The target is a pentapeptide repeat-containing protein from Bacillales, possibly a single domain of it.

Target sequence: MGAGQFVSQITFKGQNWRDHPKLGTIMFQVFPVMEQIHEMIAYTVEALSYDLPHALTDKLSSQLKKLRDITKCEAEYLLSLDLVKLRAPLNELLTKISASVRANYIEKLPTPKSYEEYDHGGSDWIGKQLSGKDLRAFHFRGAYLIAADLRHADLRAVDFIGADLRDADLSGANLMTSMFLTQMQINSAKGNVKTILPFYIQRPLHWSH

Starting minibinder: MTEKEFAKEVMQELIEYLDNNTEGTEDETKEKFKEIVLEHAKKHKDLFDKMSKEEKARLLSDVLTYGFNFITFYHAMQ

Modelled complex:
């Protein structure tokens, strides 16, 4: 299984490459599928880093093994995947884990907001003026934060899964311990040297200061 | 021309290169891709002349990173 499986399948048919689909074209079709599977793996690994009941840890470990096994499959199988169906059990787990981790975080705040003030899944925050705001533990699953002014905002323990951060200004914001934040989300945003990022996120080169 | 169209053009040329040059190494392909990106940037001054220095750096970094990741994936599956 693994990387050599793609080569074996394509090499078998492509001993005469003129008789088979072009390798570059096939690999380019597979690449976004593989990127999505690796994104799911990254979410699962992050989820496993939290202090969770064994039942949830066991389910996450099972999901991780399944996803890693899928990355080793042949191109034909990968191109046939229903990614929505594949994501569904993981999304269910991640929703529970997000709620649990954020609730624990909220419990330790000296002046917590009402719980309803934290849930903003799918909400429209395009261009919102949020400079300096305390947004800790907010749930922004699938929220539209396009061009939002988040300069100097406290974004610790915020769940960013699926949020749209294009052109959001994160200059001086604190995203340490933000949940399910991706490199692509950060690359699409603005920021500076003062922005505090989770350890696995590389500061984009286009952030000039 | 848009940033998305620019990225599509360079990736299309990379794919054509790979389909027509099955004997290249990963390093040779990455060097070729840099050339492809530079040539397309020269052809599309209309896009780049409107952009700030930061915007140009972002686009080029994103395109090069994506293309290099694909080239690494392509050669790992060989």
């Amino acid at each position: 299984m693994g990387a050599g499986q793609f080569v074996s399948q394509i090499t078998f048919k492509g001993q005469n490459w003129r008789d088979h689909p072009k390798l570059g074209t096939i690999m380019f079709q597979v690449f976004p599928v593989m990127e999505q599977i690796h994104e799911m793996i990254a979410y699962t690994v992050e989820a496993l880093s939290y202090d969770l009941p064994h039942a949830l840890t066991d389910k996450l470990s099972s999901q991780l093994k399944k996803l890693r096994d899928i990355t080793k499959c042949e191109a034909e199988y990968l191109l046939s995947l229903d990614l929505v169906k594949l994501r569904a059990p993981l999304n269910e787990l991640l929703t529970k884990i997000s709620a649990s981790v954020r609730a624990n975080y909220i419990e330790k705040l000296p002046t917590p907001k009402s719980y309803e003030e934290y849930d903003h899944g799918g909400s429209d925050w395009i261009g919102k003026q949020l400079s300096g705001k305390d947004l800790r533990a907010f749930h922004f699953r699938g929220a539209y934060l396009i061009a939002a002014d988040l300069r100097h905002a406290d974004l610790r323990a915020v769940d960013f899964i699926g949020a749209d951060l294009r052109d959001a200004d994160l200059s001086g914001a604190n995203l340490m311990t933000s949940m399910f934040l991706t490199q692509m989300q950060i690359n699409s945003a603005k920021g500076n040297v003062k922005t505090i990022l989770p350890f696995y996120i590389q500061r984009p080169l286009h952030w000039s200061h | 021309m848009t940033e998305k169209e620019f990225a599509k053009e360079v990736m299309q040329e990379l794919i054509e290169y790979l389909d027509n040059n099955t004997e290249g190494t990963e390093d040779e392909t990455k060097e070729k891709f840099k050339e492809i990106v530079l040539e397309h940037a020269k052809k599309h001054k209309d896009l780049f002349d409107k952009m700030s220095k930061e915007e140009k750096a972002r686009l080029l970094s994103d395109v090069l990173t994506y293309g290099f990741n694909f080239i690494t994936f392509y050669h790992a599956m060989q």

Every structure and every effect on binding described here was computed, and none was measured.

## Candidate 1

We began with Ile15→Val/Thr22→Ile in the binder. Ile15, in helix 1, lay against the target's Thr25 and Phe28, while loop residue Thr22 had no lasting contact. Predicted binding was improved, making this the incumbent. Val15 kept both partners, Ile22 grazed the target's Arg18, and the binder's Asp19 gained a hydrogen bond to the Thr25 backbone. The smaller valine may have let helix 1 settle better, though either substitution could have contributed.

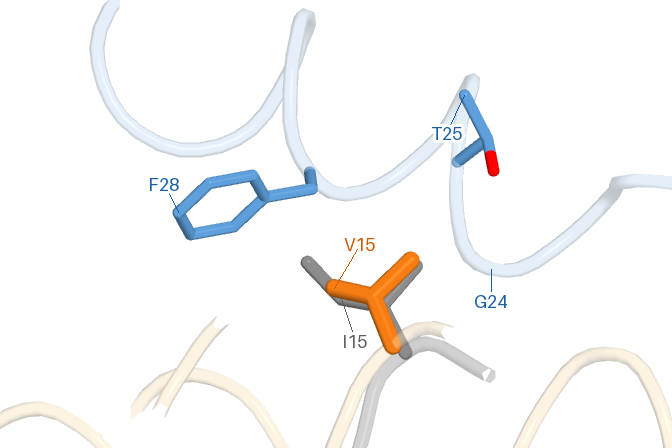
Ile15→Val beside target Gly24, Thr25 and Phe28, with the old side chain gray, the new one orange and target residues blue. Only one of the repeated predictions is pictured each time, with dashes for its possible hydrogen bonds; a bond that most other predictions lack is treated as absent in the text.

## Candidate 2

Next came Asp19→Trp/Arg58→Leu/Met77→Leu/Gln78→Leu. Asp19 hydrogen-bonded to the target's Leu23–Thr25 backbone and Thr25 side chain. In helix 4, Arg58 formed a salt bridge with target Asp167, and Met77 touched target Ile10 and Met27. Gln78 had no regular partner. Predicted binding was far weaker, and no reliable complex emerged. Replacing two polar anchors with hydrophobic side chains was a plausible cause.

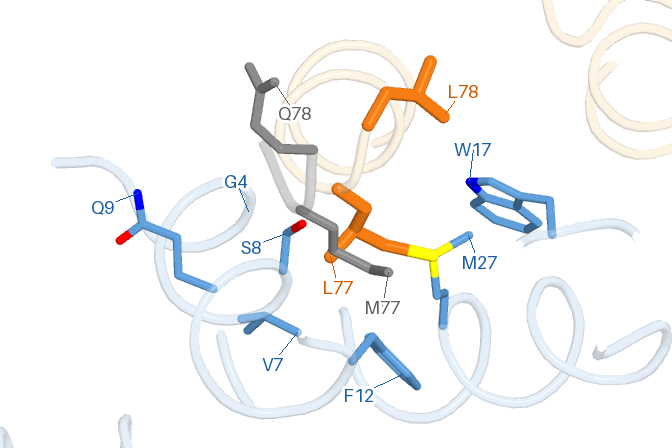
Met77→Leu/Gln78→Leu, with target residues including Val7, Trp17 and Met27.

## Candidate 3

Asp19→Glu/Thr72→Glu lengthened that hydrogen-bonding aspartate and charged a helix 4 position that made no target contact. The result was a poorer predicted binder. Glu19 still bonded to target Gly24 and Thr25 but not Leu23, Glu72 found no partner, and the binder's Arg58 stopped resting on target Ser188. The longer, more flexible glutamate perhaps fitted this backbone site less well.

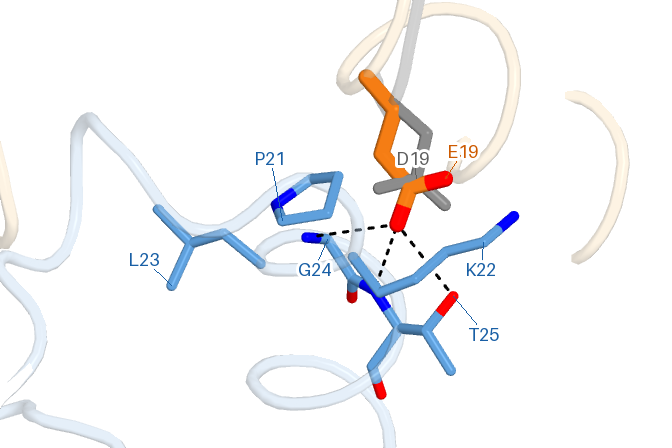
Asp19→Glu beside target residues Pro21 through Thr25.

## Candidate 4

Val15→Ile/Tyr66→His restored the original residue against target Thr25 and Phe28, and replaced a helix 4 tyrosine that leaned on target Phe31. Predicted binding was reduced. Ile15 also reached Gly24, His66 touched Phe28 instead of Phe31, and the binder's Asp19 lost its Gly24 packing and its bond to the Thr25 backbone. That bond had arrived with Val15, hinting that valine positioned the helix better, but the lost aromatic contact could also have mattered.

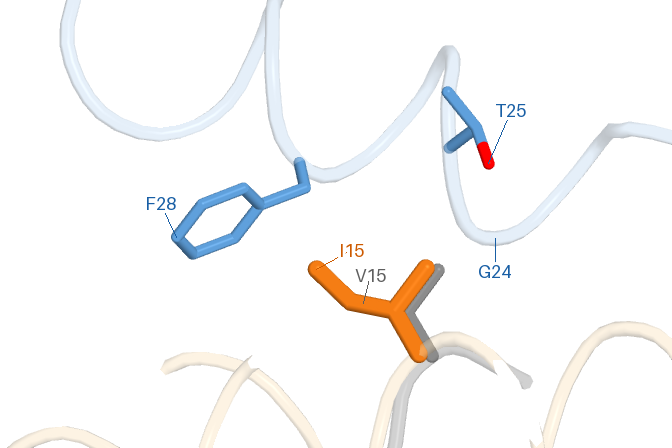
Val15→Ile with target Gly24, Thr25 and Phe28.

## Candidate 5

In Ala57→Tyr/Gln78→Ala, the helix 4 alanine had touched target His206, and the terminal glutamine had no settled partner. Predicted binding was essentially unchanged, so the incumbent stayed. Tyr57 still met His206, and Ala78 only brushed target Arg18. Position 57 apparently had room for a ring but gained little from it.

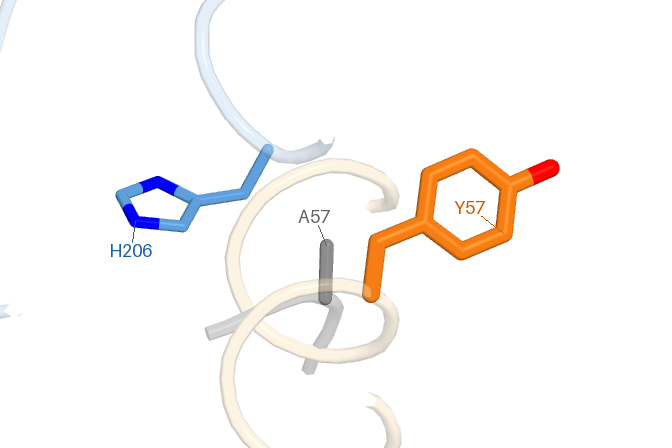
Ala57→Tyr next to target His206.

## Candidate 6

Asp19→Glu/Tyr66→Trp revisited the aspartate bonded to target Leu23–Thr25 and the tyrosine on target Phe31. This candidate was predicted to bind much more weakly. Glu19 again missed the Leu23 bond, while Trp66 touched both Phe28 and Phe31 and hydrogen-bonded to target Glu35. The contacts alone did not explain so large a drop, though the bulky indole may have fitted awkwardly.

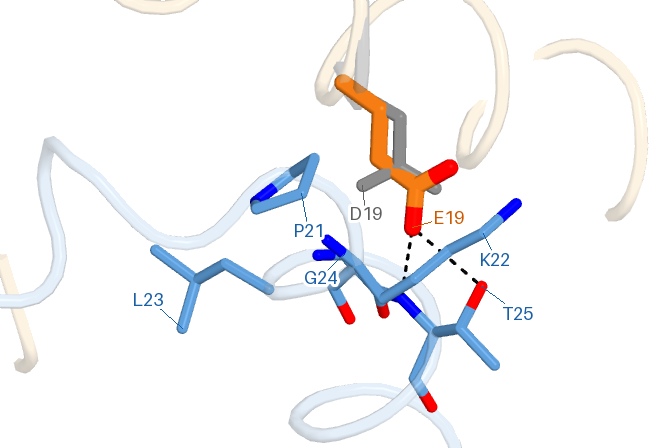
Asp19→Glu with the target segment from Pro21 to Thr25.

## Candidate 7

Tyr66→Arg/Phe73→Glu put charges in place of two helix 4 rings. Tyr66 had covered target Phe31, and Phe73 had nestled among target Ile10, Met27, Val30, Phe31 and Met34. Predicted binding was greatly reduced. The binder shifted, Arg66 held no contact, Glu73 merely skimmed Met27 and Phe31, and the binder's Asp19 lost its bond to target Leu23. This oily surface probably could not repay the cost of stripping water from charged groups.

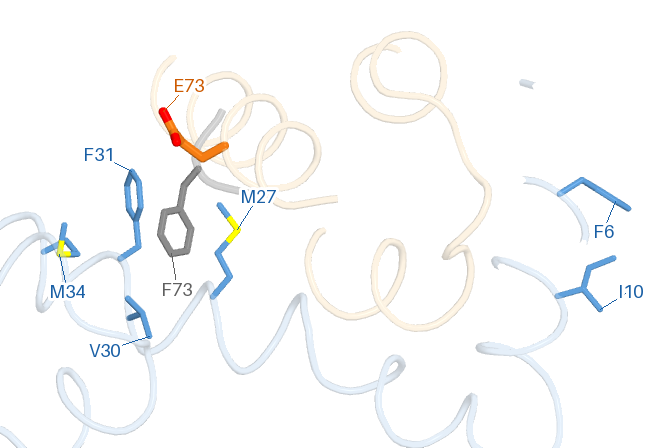
Phe73→Glu with target Phe6, Ile10, Met27, Val30, Phe31 and Met34.

## Candidate 8

Here the substitutions were Leu18→Val/Ala57→Tyr/Phe70→Trp/Gln78→Asn. On the target, Leu18 of helix 1 grazed Gly24, Ala57 met His206, and Phe70 of helix 4 sat against Met27, Phe28 and Phe31; Gln78 was unengaged. This was a much poorer predicted binder. Trp70 kept its partners, added Gly24 and hydrogen-bonded to the Met27 backbone, while the other new residues made only glancing contacts. Crowding by tryptophan was possible, as was looser binder packing around Val18, but the contacts gave no clear answer.

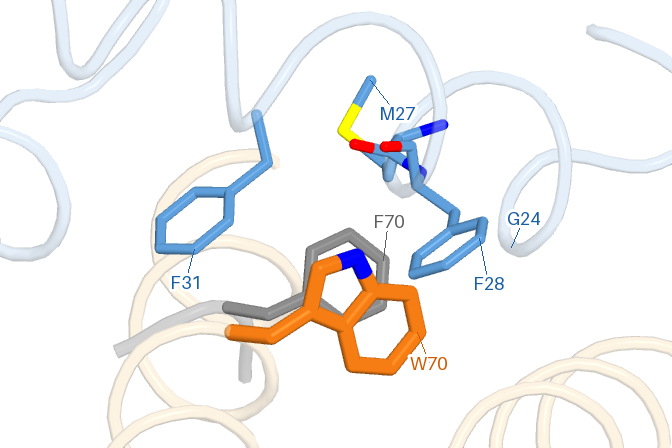
Phe70→Trp with target Gly24, Met27, Phe28 and Phe31.

## Candidate 9

We then had Asp19→Asn/Ala41→Val/Lys42→Ile/Ala57→Leu. Asp19 bonded to target Leu23–Thr25 and Ala57 touched target His206, whereas the two helix 2 residues were off the interface. Predicted binding was stronger, and this became the incumbent, retaining Val15 and Ile22.

Asn19 kept the Gly24 and Thr25 bonds, and Leu57 lay on His206. The Leu23 bond and the binder's Arg58 packing on target Ser188 both disappeared, as in candidate 3, so neither seemed essential. Neutral asparagine may have been easier to bury, leucine may have covered His206 better, or Val41 and Ile42 may have firmed up the binder. No variant separated these possibilities.

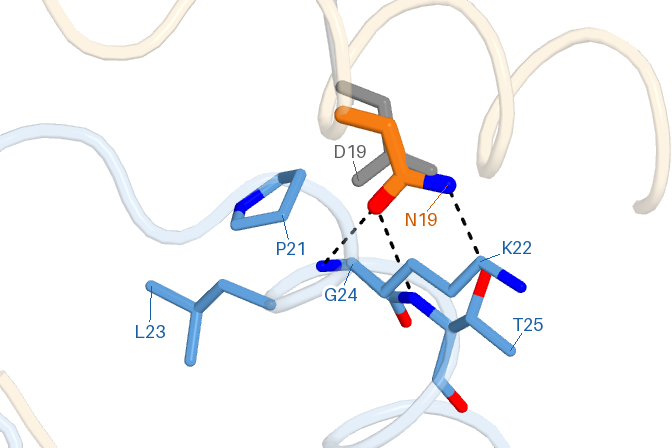
Asp19→Asn alongside target Pro21, Lys22, Leu23, Gly24 and Thr25.

## Candidate 10

His40→Asn/Lys56→Arg altered residues in helices 2 and 4, neither in regular contact with the target. Predicted binding was far weaker, with no dependable placement of the binder. Interface contacts offered no explanation; an effect on the binder's own fold was conceivable.

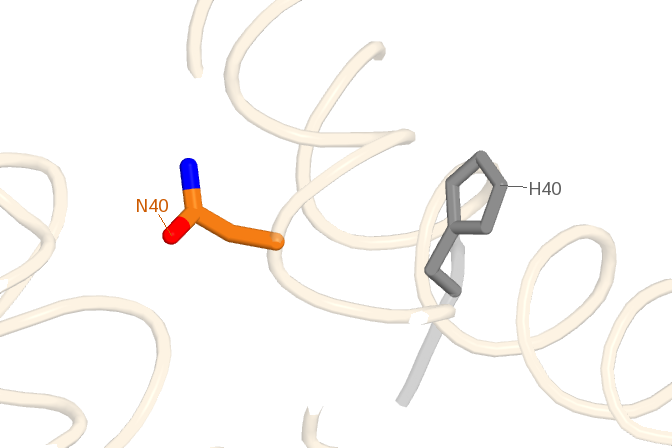
His40→Asn, laid onto the incumbent's pose, with no target residue near enough to draw.

## Candidate 11

Phe70→Ile/Gln78→Leu replaced the ring on target Met27, Phe28 and Phe31, and a glutamine that now skimmed target Phe6, Gln9 and Leu23. The candidate was predicted to bind far more weakly. Ile70 kept both phenylalanines but lost Met27, and Leu78 just brushed target Trp17. The binder's Asn69 moved onto Phe31, while its Val15 left target Gly24. A short, branched side chain probably could not fill the ring's place.

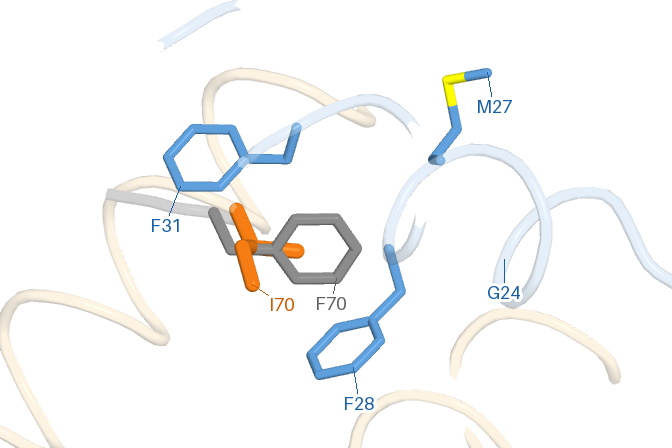
Phe70→Ile with target Gly24, Met27, Phe28 and Phe31.

## Candidate 12

In Val15→Tyr/Tyr74→Asn, the valine had fitted against target Gly24, Thr25 and Phe28, and the helix 4 tyrosine against target Leu23, Gly24 and Met27. Predicted binding was sharply reduced, and the modelled arrangement was uncertain. Tyrosine may have been too large at 15, and asparagine too small and polar at 74.

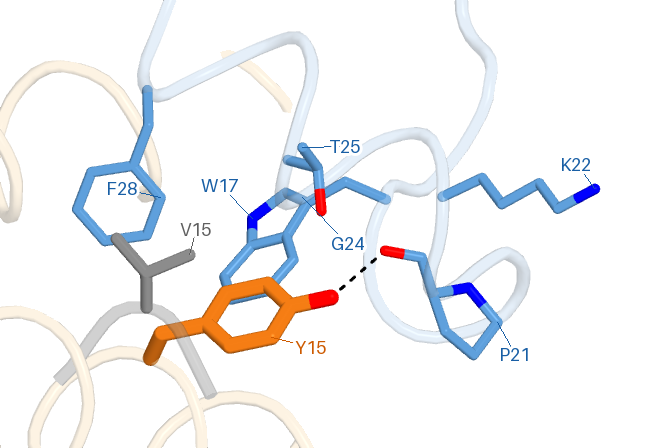
Val15→Tyr with target residues including Gly24, Thr25 and Phe28.

## Candidate 13

Phe70→Ile/Phe73→Leu swapped both rings for aliphatic side chains. Together they had covered target Met27, Phe28, Val30, Phe31 and Met34. The outcome was a far poorer predicted binder, lacking a trustworthy pose. Hydrophobicity alone seemed insufficient without the rings' size and flat shape.

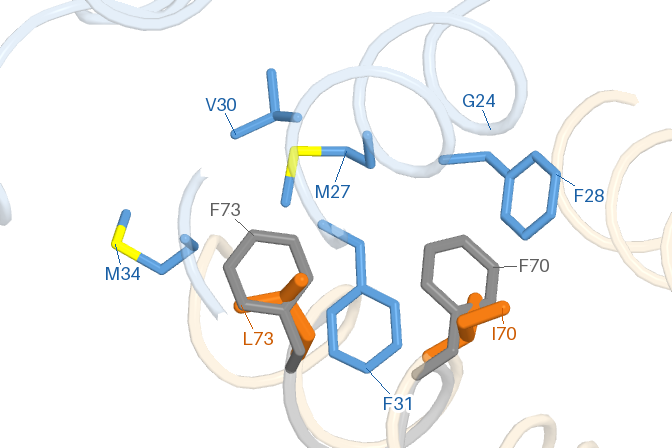
Phe70→Ile/Phe73→Leu, laid onto the incumbent's pose, with target residues including Met27, Phe28, Phe31 and Met34.

## Candidate 14

Phe70→Tyr/Phe73→Glu added a hydroxyl and a charge over the same target patch around Met27 and Phe31. Predicted binding was much weaker, and the binder could not be placed with confidence. As in candidate 7, glutamate likely suited the nonpolar surroundings poorly, so the tyrosine's share remained unclear.

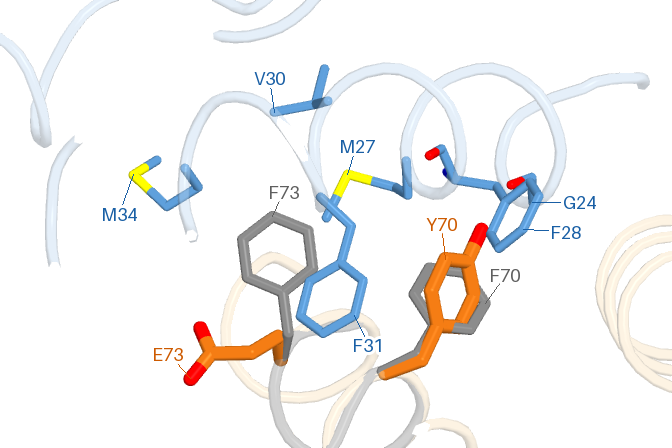
Phe70→Tyr/Phe73→Glu, laid onto the incumbent's pose, with target residues including Met27, Val30, Phe31 and Met34.

## Candidate 15

With Arg58→Trp/Asn69→Arg, we changed the arginine that paired with target Asp167 and touched His206, and a helix 4 asparagine that grazed target Phe31. Predicted binding was reduced. Trp58 rested on target Ser188 and His206 without the salt bridge, while Arg69 formed a new one with target Glu35. The new pair apparently did not make up for the old.

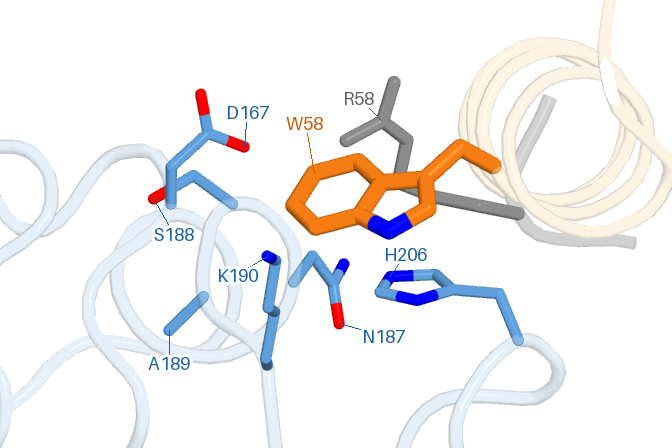
Arg58→Trp with target residues including Asp167, Ser188 and His206.

## Candidate 16

Met11→Leu/Phe73→Met involved a helix 1 methionine on target Phe28 and the ring among target Met27, Val30, Phe31 and Met34. This was a much poorer predicted binder, with no credible bound arrangement. Flexible methionine may have been an inadequate stand-in for the ring, although Leu11 could also have been responsible.

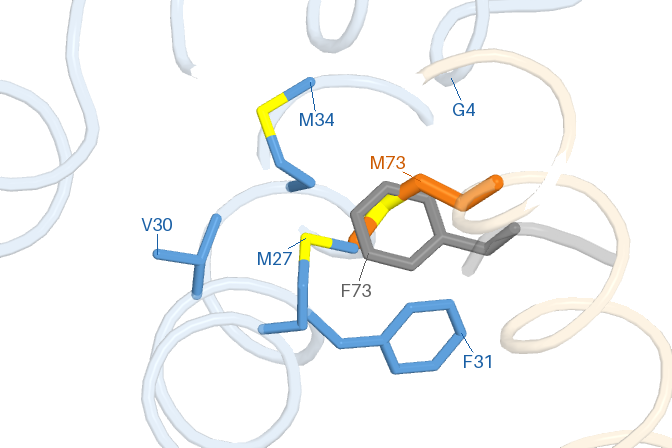
Phe73→Met with target Gly4, Met27, Val30, Phe31 and Met34.

## Candidate 17

Phe70→Tyr/His75→Gln modified the ring against target Met27, Phe28 and Phe31, and a helix 4 histidine in faint contact with target Phe6. Predicted binding was greatly reduced, leaving the pose unresolved. Since His75 did little at the interface, an unsatisfied hydroxyl at 70 was the likelier cause, though it was not tested alone.

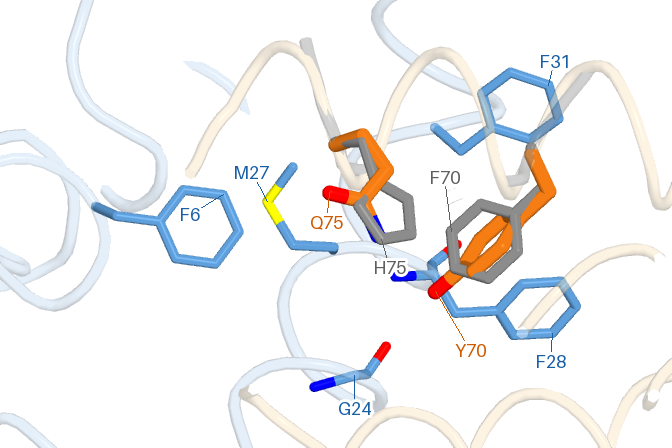
Phe70→Tyr/His75→Gln, laid onto the incumbent's pose, with target Phe6, Gly24, Met27, Phe28 and Phe31.

## Candidate 18

Leu57→Met/Asn69→Ser/Phe70→Tyr/Phe73→Tyr stayed within helix 4. Leu57 had touched target His206, Asn69 had brushed target Phe31, and the phenylalanines had covered the patch around Met27 and Phe31. The candidate was predicted to bind much more weakly, and no convincing complex appeared. Hydroxyls on that nonpolar surface were again plausible culprits.

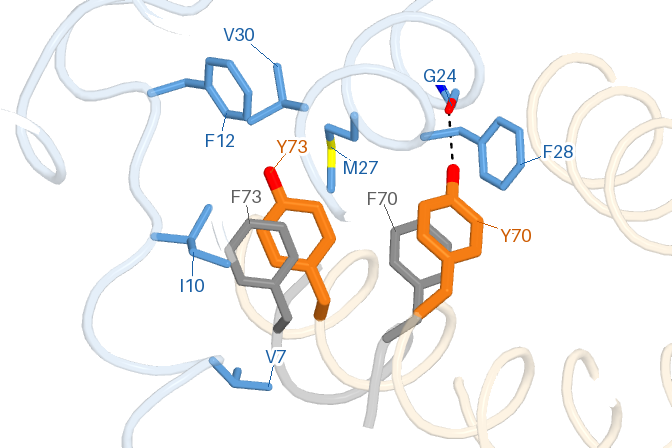
Phe70→Tyr/Phe73→Tyr with target residues including Ile10, Met27, Phe28 and Val30.

## The resulting design

Candidate 9 was the best overall, carrying Ile15→Val/Asp19→Asn/Thr22→Ile/Ala41→Val/Lys42→Ile/Ala57→Leu. Its interface was modelled with confidence, and its predicted binding was far stronger than the starting design's.

Final sequence: MTEKEFAKEVMQELVEYLNNNIEGTEDETKEKFKEIVLEHVIKHKDLFDKMSKEEKLRLLSDVLTYGFNFITFYHAMQ

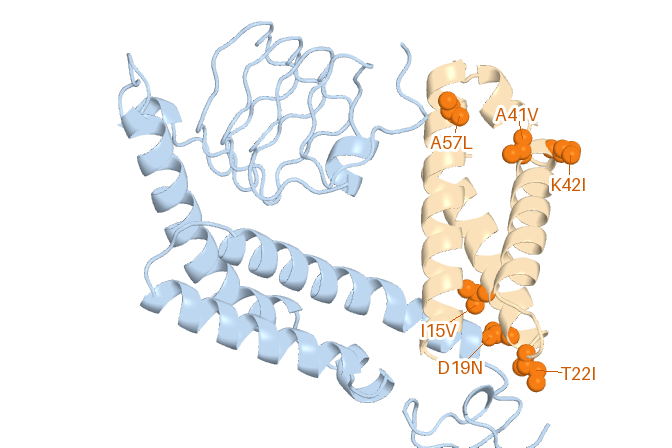
The whole final complex, with the target pale blue, the binder pale orange and side chains that differ from the start as orange spheres.

The predictions favored a binder that covered the target's hydrophobic helix face from Leu23 to Met34. Phenylalanines at binder positions 70 and 73 formed the center, flanked by Tyr66, Tyr74, Met11 and Met77. Beside them, the preferred choices were a compact valine at 15 and a short hydrogen-bonding residue, asparagine or aspartate, at 19 for target Gly24 and Thr25. Farther along, Arg58 paired with target Asp167, and position 57 accepted several sizes against His206, with leucine in the best design.

Because substitutions always came in groups, individual preferences remained inferences. The predictions argued against charged, hydroxylated, aliphatic or oversized replacements for the central phenylalanines, against replacing Tyr66, against longer residues at 19, and against giving up the Asp167 salt bridge. They favored a close fit over simply adding contacts, and called for care even at positions away from the interface.